# Nanobody substitutions against ribosomal protein eS17

The nanobody covers a mostly helical face of small ribosomal subunit protein eS17, together with adjoining loops. Hydrophobic side chains lie among polar and charged ones across this surface.

Target sequence: MGKVRINVVKRTARKLLQMYPDLFTRDFEHNKKVVSQLIEVNSKKLRNQIAGYITHLKKVEERRQKVELREEYL

Starting nanobody (VHH): EVQLLESGGGLVQPGGSLRLSCAASGFSSKKGILSWVRQAPGKGPEWVSGIMGSGDYKMYADSVKGRFTISRDNSKNTLYLQMNSLRAEDTAVYYCARLNPVIFGEPHPNEYRGQGTLVTVSS

Here is the predicted structure of the unmutated complex.
Amino acid sequence: MGKVRINVVKRTARKLLQMYPDLFTRDFEHNKKVVSQLIEVNSKKLRNQIAGYITHLKKVEERRQKVELREEYL
Amino acid sequence: EVQLLESGGGLVQPGGSLRLSCAASGFSSKKGILSWVRQAPGKGPEWVSGIMGSGDYKMYADSVKGRFTISRDNSKNTLYLQMNSLRAEDTAVYYCARLNPVIFGEPHPNEYRGQGTLVTVSS
């Protein structure tokens, strides 16, 4: 029952981060504020879930970039 | 429909100051993000600064923190960028941009951008 809602949350978060990577950081409180300005949603829970997933993705992206910088071909 | 017009660019010496303005129509919403984006010759666009439509939260790229200040005047529908301690690497065309909110579940936020104003920092 809640699974469809979670998939839409993840899809929305990925799209926002793809379109506006410079607006988001690893700070949840910052990302929460940015999401509140870009998405019209009536539920604070949904907004916070989107921001939380963006925060997660930013942390994952940083780890991936660190691996790339350690490649021998630099 | 949002219309954006930048002004205030020009030639300035290193260490100098300049204030950019962006006149906007459709600026009355408290939602969305107003931004400055710059593009140096031969380079891709670089986000510089943003301010929320309410005016109460300001964001800066690390390269400009402490030197640039974003602000807005709701009574004049005008966005400002105060640029201090300018450096040669700040030379670029500066664009004002507006990101409007979209309904949850929609894939495409709307972005509007002006024509740009040239800032040249040179001795």
């Amino acid at each position: 029952m809640g699974k469809v809602r979670i998939n839409v949350v993840k899809r929305t978060a990925r799209k926002l981060l793809q379109m506006y990577p410079d607006l988001f950081t690893r700070d949840f409180e910052h990302n929460k504020k940015v999401v509140s300005q870009l998405i019209e949603v009536n539920s604070k829970k949904l907004r916070n879930q989107i921001a939380g997933y963006i925060t997660h993705l930013k942390k994952v992206e940083e780890r991936r970039q660190k691996v790339e910088l350690r490649e021998e071909y630099l | 429909e949002v219309q954006l017009l930048e002004s205030g660019g020009g030639l300035v010496q290193p260490g100098g100051s300049l204030r950019l303005s962006c006149a906007a129509s459709g600026f009355s919403s408290k939602k969305g993000i107003l931004s400055w984006v710059r593009q140096a010759p031969g380079k891709g666009p670089e986000w510089v600064s943003g301010i929320m439509g309410s005016g109460d939260y300001k964001m800066y790229a690390d390269s400009v923190k402490g030197r640039f200040t974003i602000s807005r005047d709701n009574s004049k529908n005008t966005l400002y960028l105060q640029m201090n301690s300018l450096r040669a690497e700040d030379t670029a065309v500066y664009y004002c941009a507006r990101l409007n909110p979209v309904i949850f579940g929609e894939p495409h936020p709307n972005e509007y951008r002006g024509q740009g104003t040239l800032v040249t920092v040179s001795s």

Numbering runs sequentially along each chain and follows no antibody scheme. At the start, the binder's CDR1 meets target Q37 and L38, CDR2 lies along the target helix from H30 to Q37, and framework W47 rests against target D22 and L23. CDR3 spans target M19 and Y20, the stretch from L38 to V41, and nearby helices.

All structures and changes in binding described here come from computation, not experiment. Each round alters the template, meaning the best design so far, and is compared with it.

## Round 1: G32M

G32 in CDR1 hydrogen-bonds through its backbone to target Q37. With methionine here, the variant underperforms in silico and has no reliably predicted binding position. Such a close backbone approach may leave little room for a side chain.

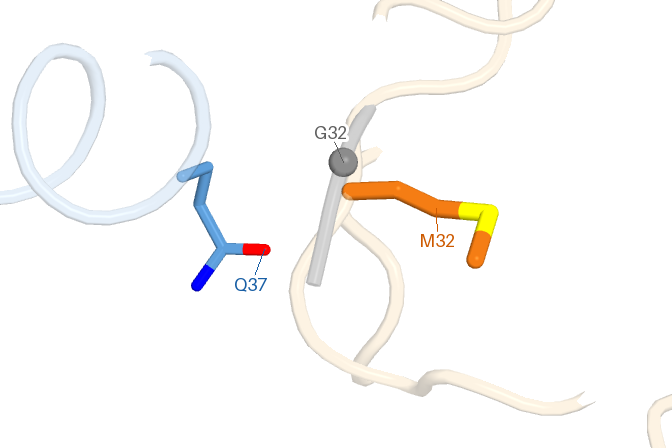
G32M beside target Q37, with the old side chain in gray, the new one in orange and target residues in blue. In every panel, a dashed line is a polar contact in that particular model; only those that persist from model to model count as bonds in the text.

## Round 2: M59S

Serine replaces CDR2 residue M59, which lies against target H30. The substitution underperforms in silico. Its contacts are uncertain, but serine is probably too short and polar to cover the histidine ring as methionine does.

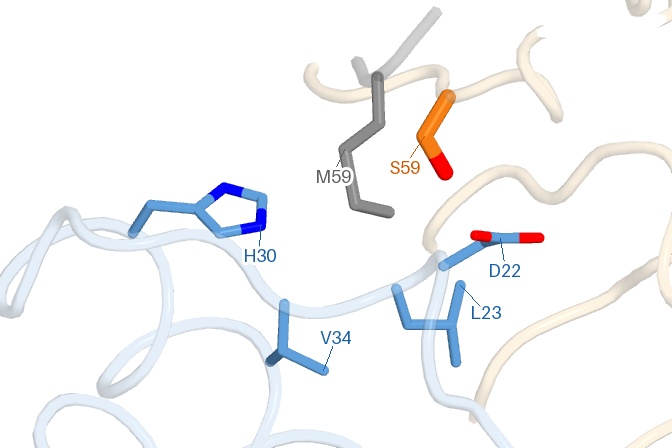
M59S with target D22, L23, H30 and V34.

## Round 3: M52N

M52 in CDR2 rests on target K33, V34 and Q37. Asparagine underperforms methionine in silico, leaving the complex poorly defined. A polar amide may be a poor match for the valine and the hydrocarbon stems of its neighbours.

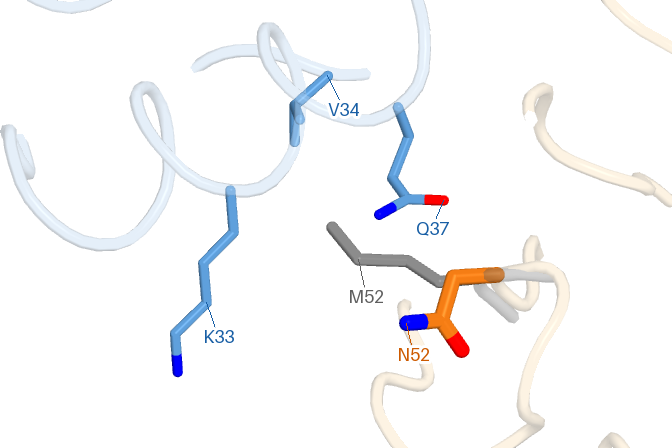
M52N with target K33, V34 and Q37.

## Round 4: M52L

The same methionine, against target K33, V34 and Q37, now becomes leucine. This variant outperforms the template in silico and replaces it.

L52 retains only the Q37 contact. Elsewhere, binder I33 gains target V34, and binder H108 takes over from P109 against target M19. Leucine stays hydrophobic while being less flexible, and may let the neighbouring loops settle more favorably.

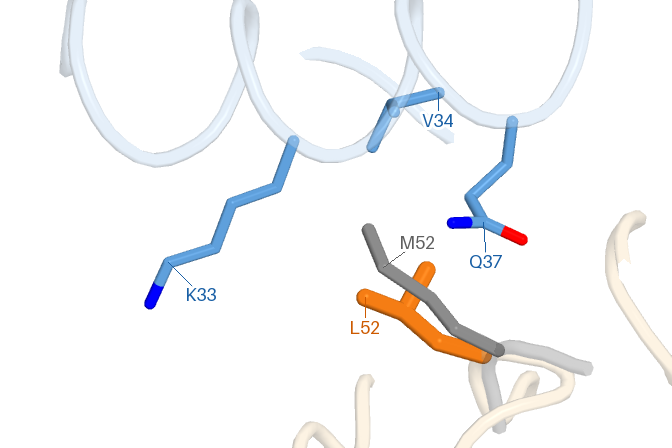
M52L with target K33, V34 and Q37.

## Round 5: L99V + N100I + V102R

In CDR3, L99 contacts target Y20 and L38, N100 grazes L38, and V102 forms backbone hydrogen bonds with target L38 and E40. The combination underperforms in silico by a wide margin and yields no dependable complex. A shorter residue at 99 or a bulky charge at 102 could disturb the loop, but the effects cannot be separated.

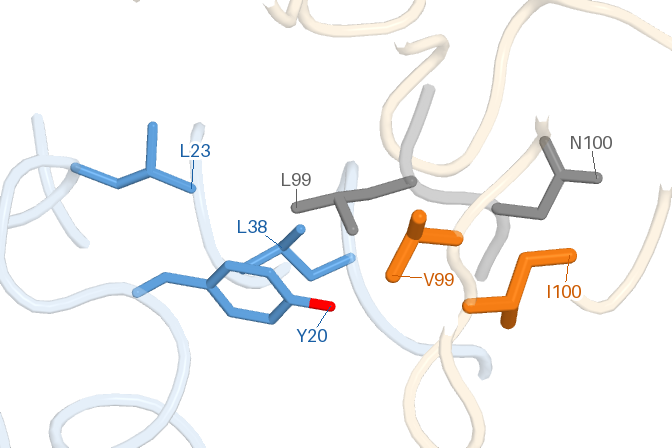
L99V + N100I with target Y20, L23 and L38.

## Round 6: I33M + Y57Q + E111R

I33 in CDR1 touches target L23, V34, Q37 and L38. Y57 in CDR2 lies against target H30 and K33, hydrogen-bonding to the former, while E111 in CDR3 skims target Y20. In silico, the variant greatly underperforms. Its placement is uncertain, and poorer packing at 33 or 57 and the charge reversal at 111 are all possible causes.

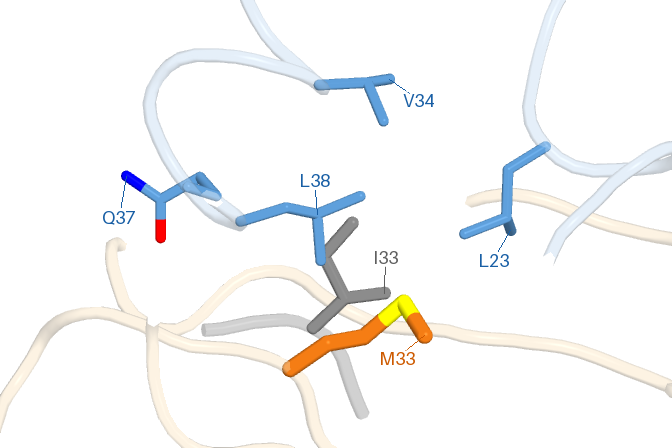
I33M with target L23, V34, Q37 and L38.

## Round 7: K31Q + F104H + H108F

K31 in CDR1 brushes target S36, Q37 and E40. In CDR3, F104 occupies a pocket of target V8, T12, I39, V41, L46 and I50 and pairs its backbone with that of E40, while binder H108 meets target K15 and M19. Together these substitutions underperform in silico, with no clear binding geometry. Histidine may be too polar for the pocket, though it is not tested alone.

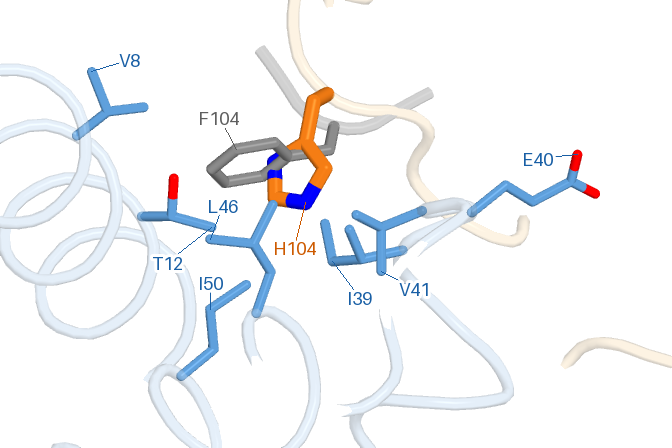
F104H overlaid on the template's pose, with target V8, T12, I39, E40, V41, L46 and I50.

## Round 8: P101S + F104H

P101 in CDR3 sits against target L38 and E40, and binder F104 fills the pocket just described. This pair underperforms the template in silico.

S101 makes only glancing contacts, and H104 loses both the pocket and the backbone bond to target E40. Binder L99 and H108 lose target L38 and M19, respectively. Binder E106 gains a salt bridge to target R11, and binder P107 reaches target K15 and L16, but these gains apparently cannot offset the lost hydrophobic packing.

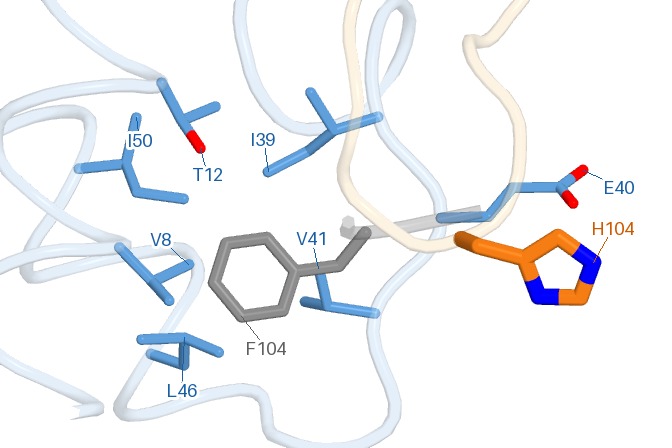
F104H with target V8, T12, I39, E40, V41, L46 and I50.

## Round 9: I33V + Y57K + P101L

All three CDRs change: I33 contacts target L23, V34, Q37 and L38, Y57 meets target H30 and K33, and P101 meets target L38 and E40. The design underperforms heavily in silico and cannot be placed reliably. Losing proline's backbone constraint may contribute, as may reduced packing at 33.

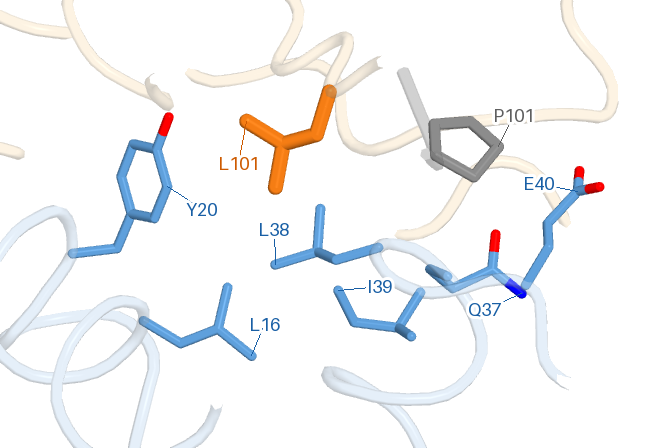
P101L overlaid on the template's pose, with target L16, Y20 and Q37 through E40.

## Round 10: I33Q + Y57P + I103L

Binder I33 lies among target L23, V34, Q37 and L38, Y57 is beside target H30 and K33, and I103 in CDR3 just reaches target E40. The variant underperforms severely in silico, and its contacts are unresolved. Glutamine on a largely hydrophobic patch, or proline distorting CDR2, could be responsible.

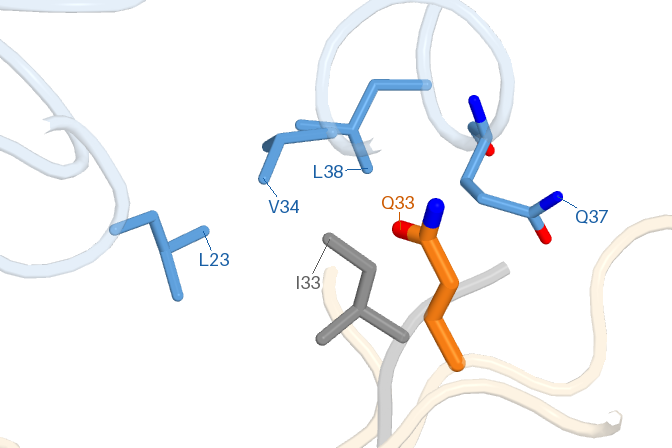
I33Q overlaid on the template's pose, with target L23, V34, Q37 and L38.

## Round 11: F104W

Binder F104, in the pocket of target V8, T12, I39, V41, L46 and I50, receives a larger aromatic ring. Tryptophan underperforms phenylalanine in silico. It keeps the pocket contacts and the backbone bond to target E40, while binder P101 loses target L38. The contacts explain little, though the extra bulk may nudge CDR3 outward.

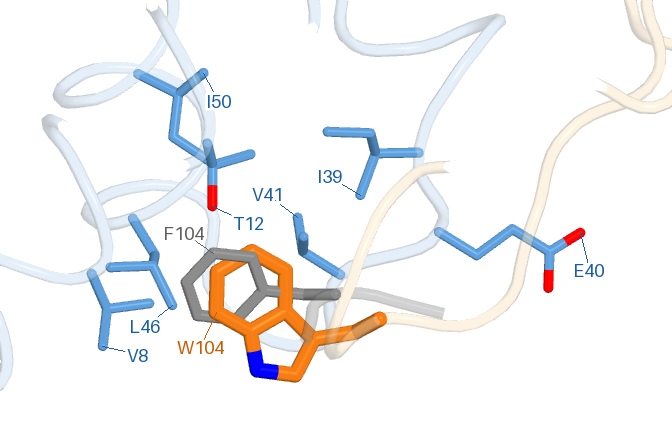
F104W with target V8, T12, I39, E40, V41, L46 and I50.

## Round 12: K30W + L99Y

K30 in CDR1 lightly touches target Q37, and binder L99 lies against target Y20 and L38. With both made aromatic, the design greatly underperforms in silico. No trustworthy complex emerges. Tyrosine may crowd the space at 99, although the tryptophan could also matter.

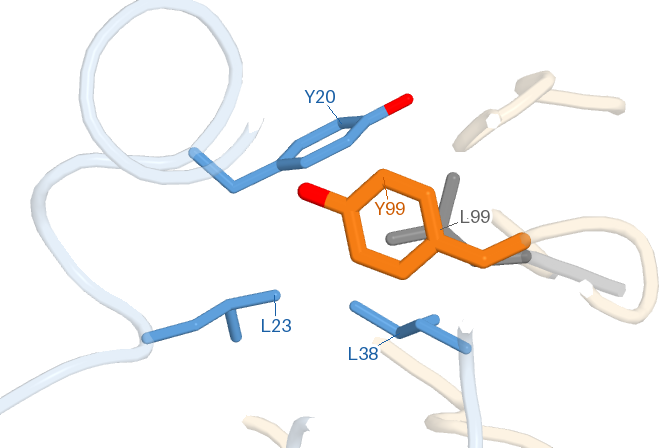
L99Y overlaid on the template's pose, with target Y20, L23 and L38.

## Round 13: L52D + Y57Q

In CDR2, L52 contacts target Q37, and Y57 contacts target H30 and K33. The pair underperforms in silico by a large margin, without a settled binding position. Burying aspartate is plausibly costly, consistent with asparagine's result at 52, but the lost tyrosine may share the blame.

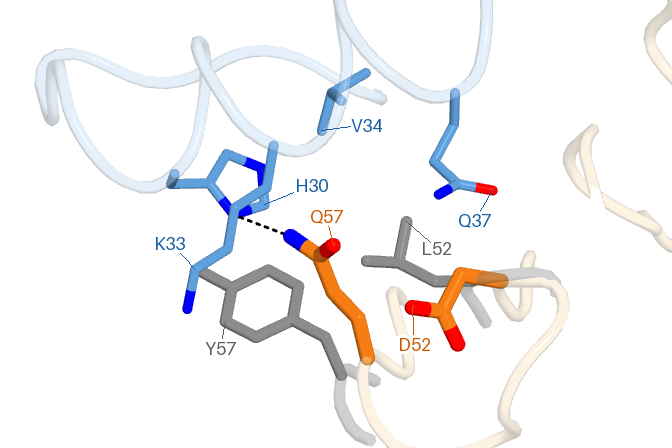
L52D + Y57Q with target H30, K33, V34 and Q37.

## Round 14: L52Y

Binder L52, next to target Q37, changes alone to tyrosine. In silico it underperforms sharply, and the new contacts cannot be assigned. The ring is probably too bulky for a site that accepts leucine and methionine.

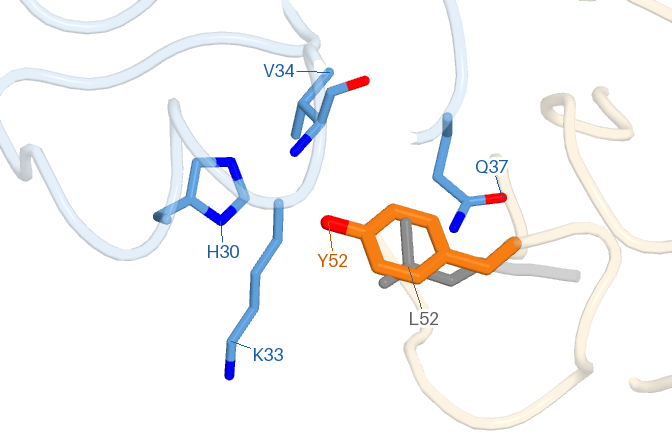
L52Y with target H30, K33, V34 and Q37.

## Round 15: V102N

Binder V102 pairs its backbone with those of target L38 and E40. The asparagine variant underperforms in silico, with an uncertain arrangement on the target. Valine's β-branched side chain favors an extended backbone, so it may support this pairing better than asparagine does.

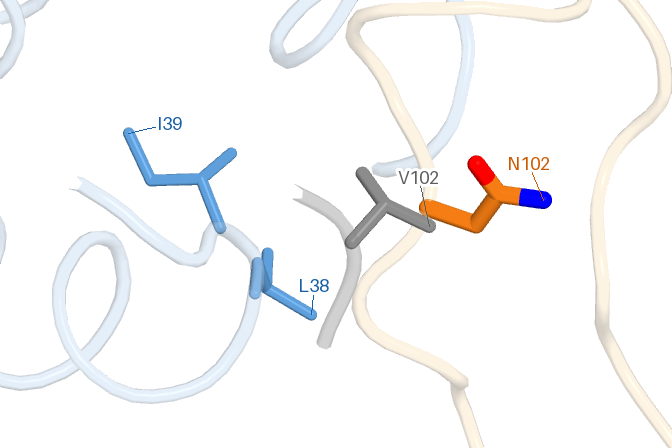
V102N with target L38 and I39.

## Round 16: I33T + L99Y

Binder I33 and L99 both touch target L38, with the former also meeting target L23, V34 and Q37 and the latter target Y20. This combination strongly underperforms in silico and gives no credible pose. Added polarity at 33 and bulk at 99 may spoil their shared hydrophobic patch.

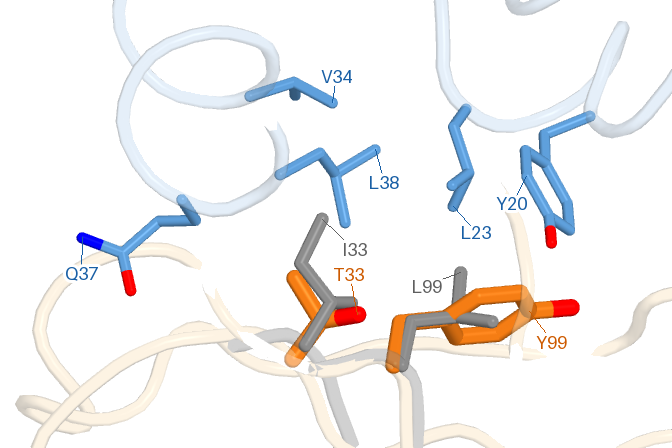
I33T + L99Y overlaid on the template's pose, with target Y20, L23, V34, Q37 and L38.

## Round 17: I103S + H108P

In CDR3, I103 has only marginal contact with target E40, while H108 rests on target K15 and M19. The pair far outperforms the template in silico and is carried forward.

S103 and P108 keep the same partners. Binder F104 gains target V9, and binder I33 loses target Q37. Proline may stiffen CDR3 and help seat F104, while serine removes a hydrophobic side chain that does little at the interface. Neither substitution can be credited alone.

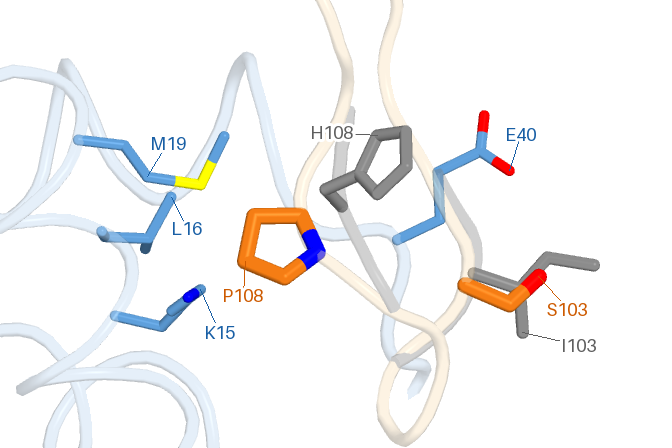
I103S + H108P with target K15, L16, M19 and E40.

## Round 18: Y57R + L99I + S103P

Binder Y57 lies against target H30 and K33, with a hydrogen bond to H30. L99 contacts target Y20 and L38, and S103 grazes target E40. Outperforming in silico, this variant becomes the template.

The new residues keep those neighbours, although R57 lacks the hydrogen bond. Binder L52 gains target V34, and binder D56 forms a salt bridge with target K33. Arginine may suit the nearby acidic target residues D27 and E29, and proline may further constrain CDR3, but the individual contributions are unknown.

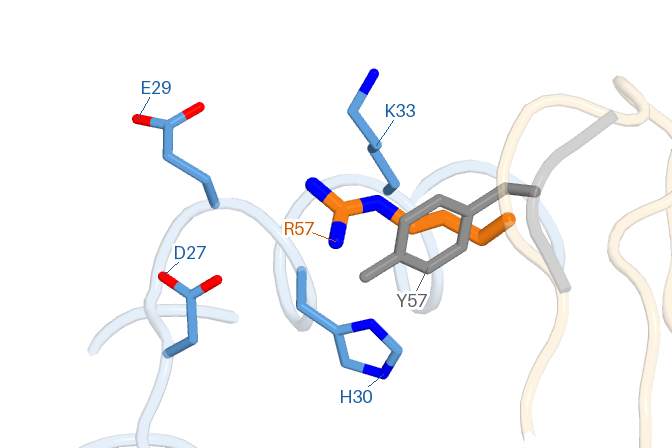
Y57R with target D27, E29, H30 and K33.

## Round 19: P101M

Methionine replaces binder P101, which contacts target L38 and E40. The substitution underperforms drastically in silico, leaving no reliable model of the complex. Proline's compact ring probably shapes the adjacent backbone pairing, a reading consistent with the combinations containing serine or leucine here.

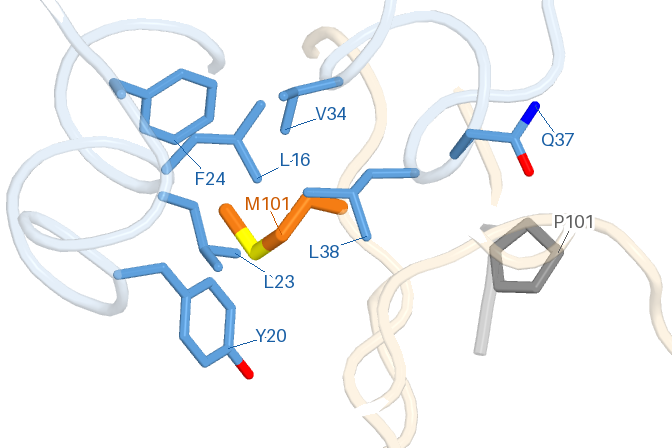
P101M overlaid on the template's pose, with target L16, Y20, L23, F24, V34, Q37 and L38.

## The resulting design: M52L + Y57R + L99I + I103P + H108P

The best design is the template from round 18, which builds on rounds 4 and 17. It far outperforms the start in silico, and its interface is predicted with confidence.

Final sequence: EVQLLESGGGLVQPGGSLRLSCAASGFSSKKGILSWVRQAPGKGPEWVSGILGSGDRKMYADSVKGRFTISRDNSKNTLYLQMNSLRAEDTAVYYCARINPVPFGEPPPNEYRGQGTLVTVSS

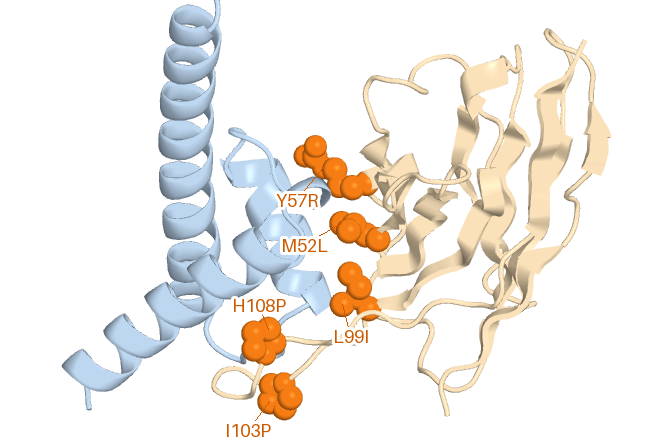
The whole final complex, with the target in pale blue, the binder in pale orange and side chains that differ from the start as orange spheres.

## What this target wants from a binder

The predictions favor a CDR3 that pairs its backbone with target L38 and E40 through V102 and F104, and places the phenylalanine among target V8, V9, I39, V41, L46 and I50. Proline is preferred at binder position 101. Prolines at 103 and 108 also belong to the favored design, though both arrive in combinations.

Around target Y20, L23, V34 and L38, the models favor medium-sized aliphatic side chains: binder I33, L52, and isoleucine or leucine at 99. They keep binder G32 for its backbone bonds to target Q37, and binder M59 against target H30. Binder D56 and R57 supply charged side chains beside target K33, while framework W47, never varied, covers target D22 and L23.

For predicted binding, avoid polar or aromatic residues at binder position 52, methionine at 32 or 101, serine at 59, asparagine at 102 and tryptophan at 104. Histidine at 104, tyrosine at 99 and replacements for I33 also look unfavorable, although that evidence comes only from combined substitutions.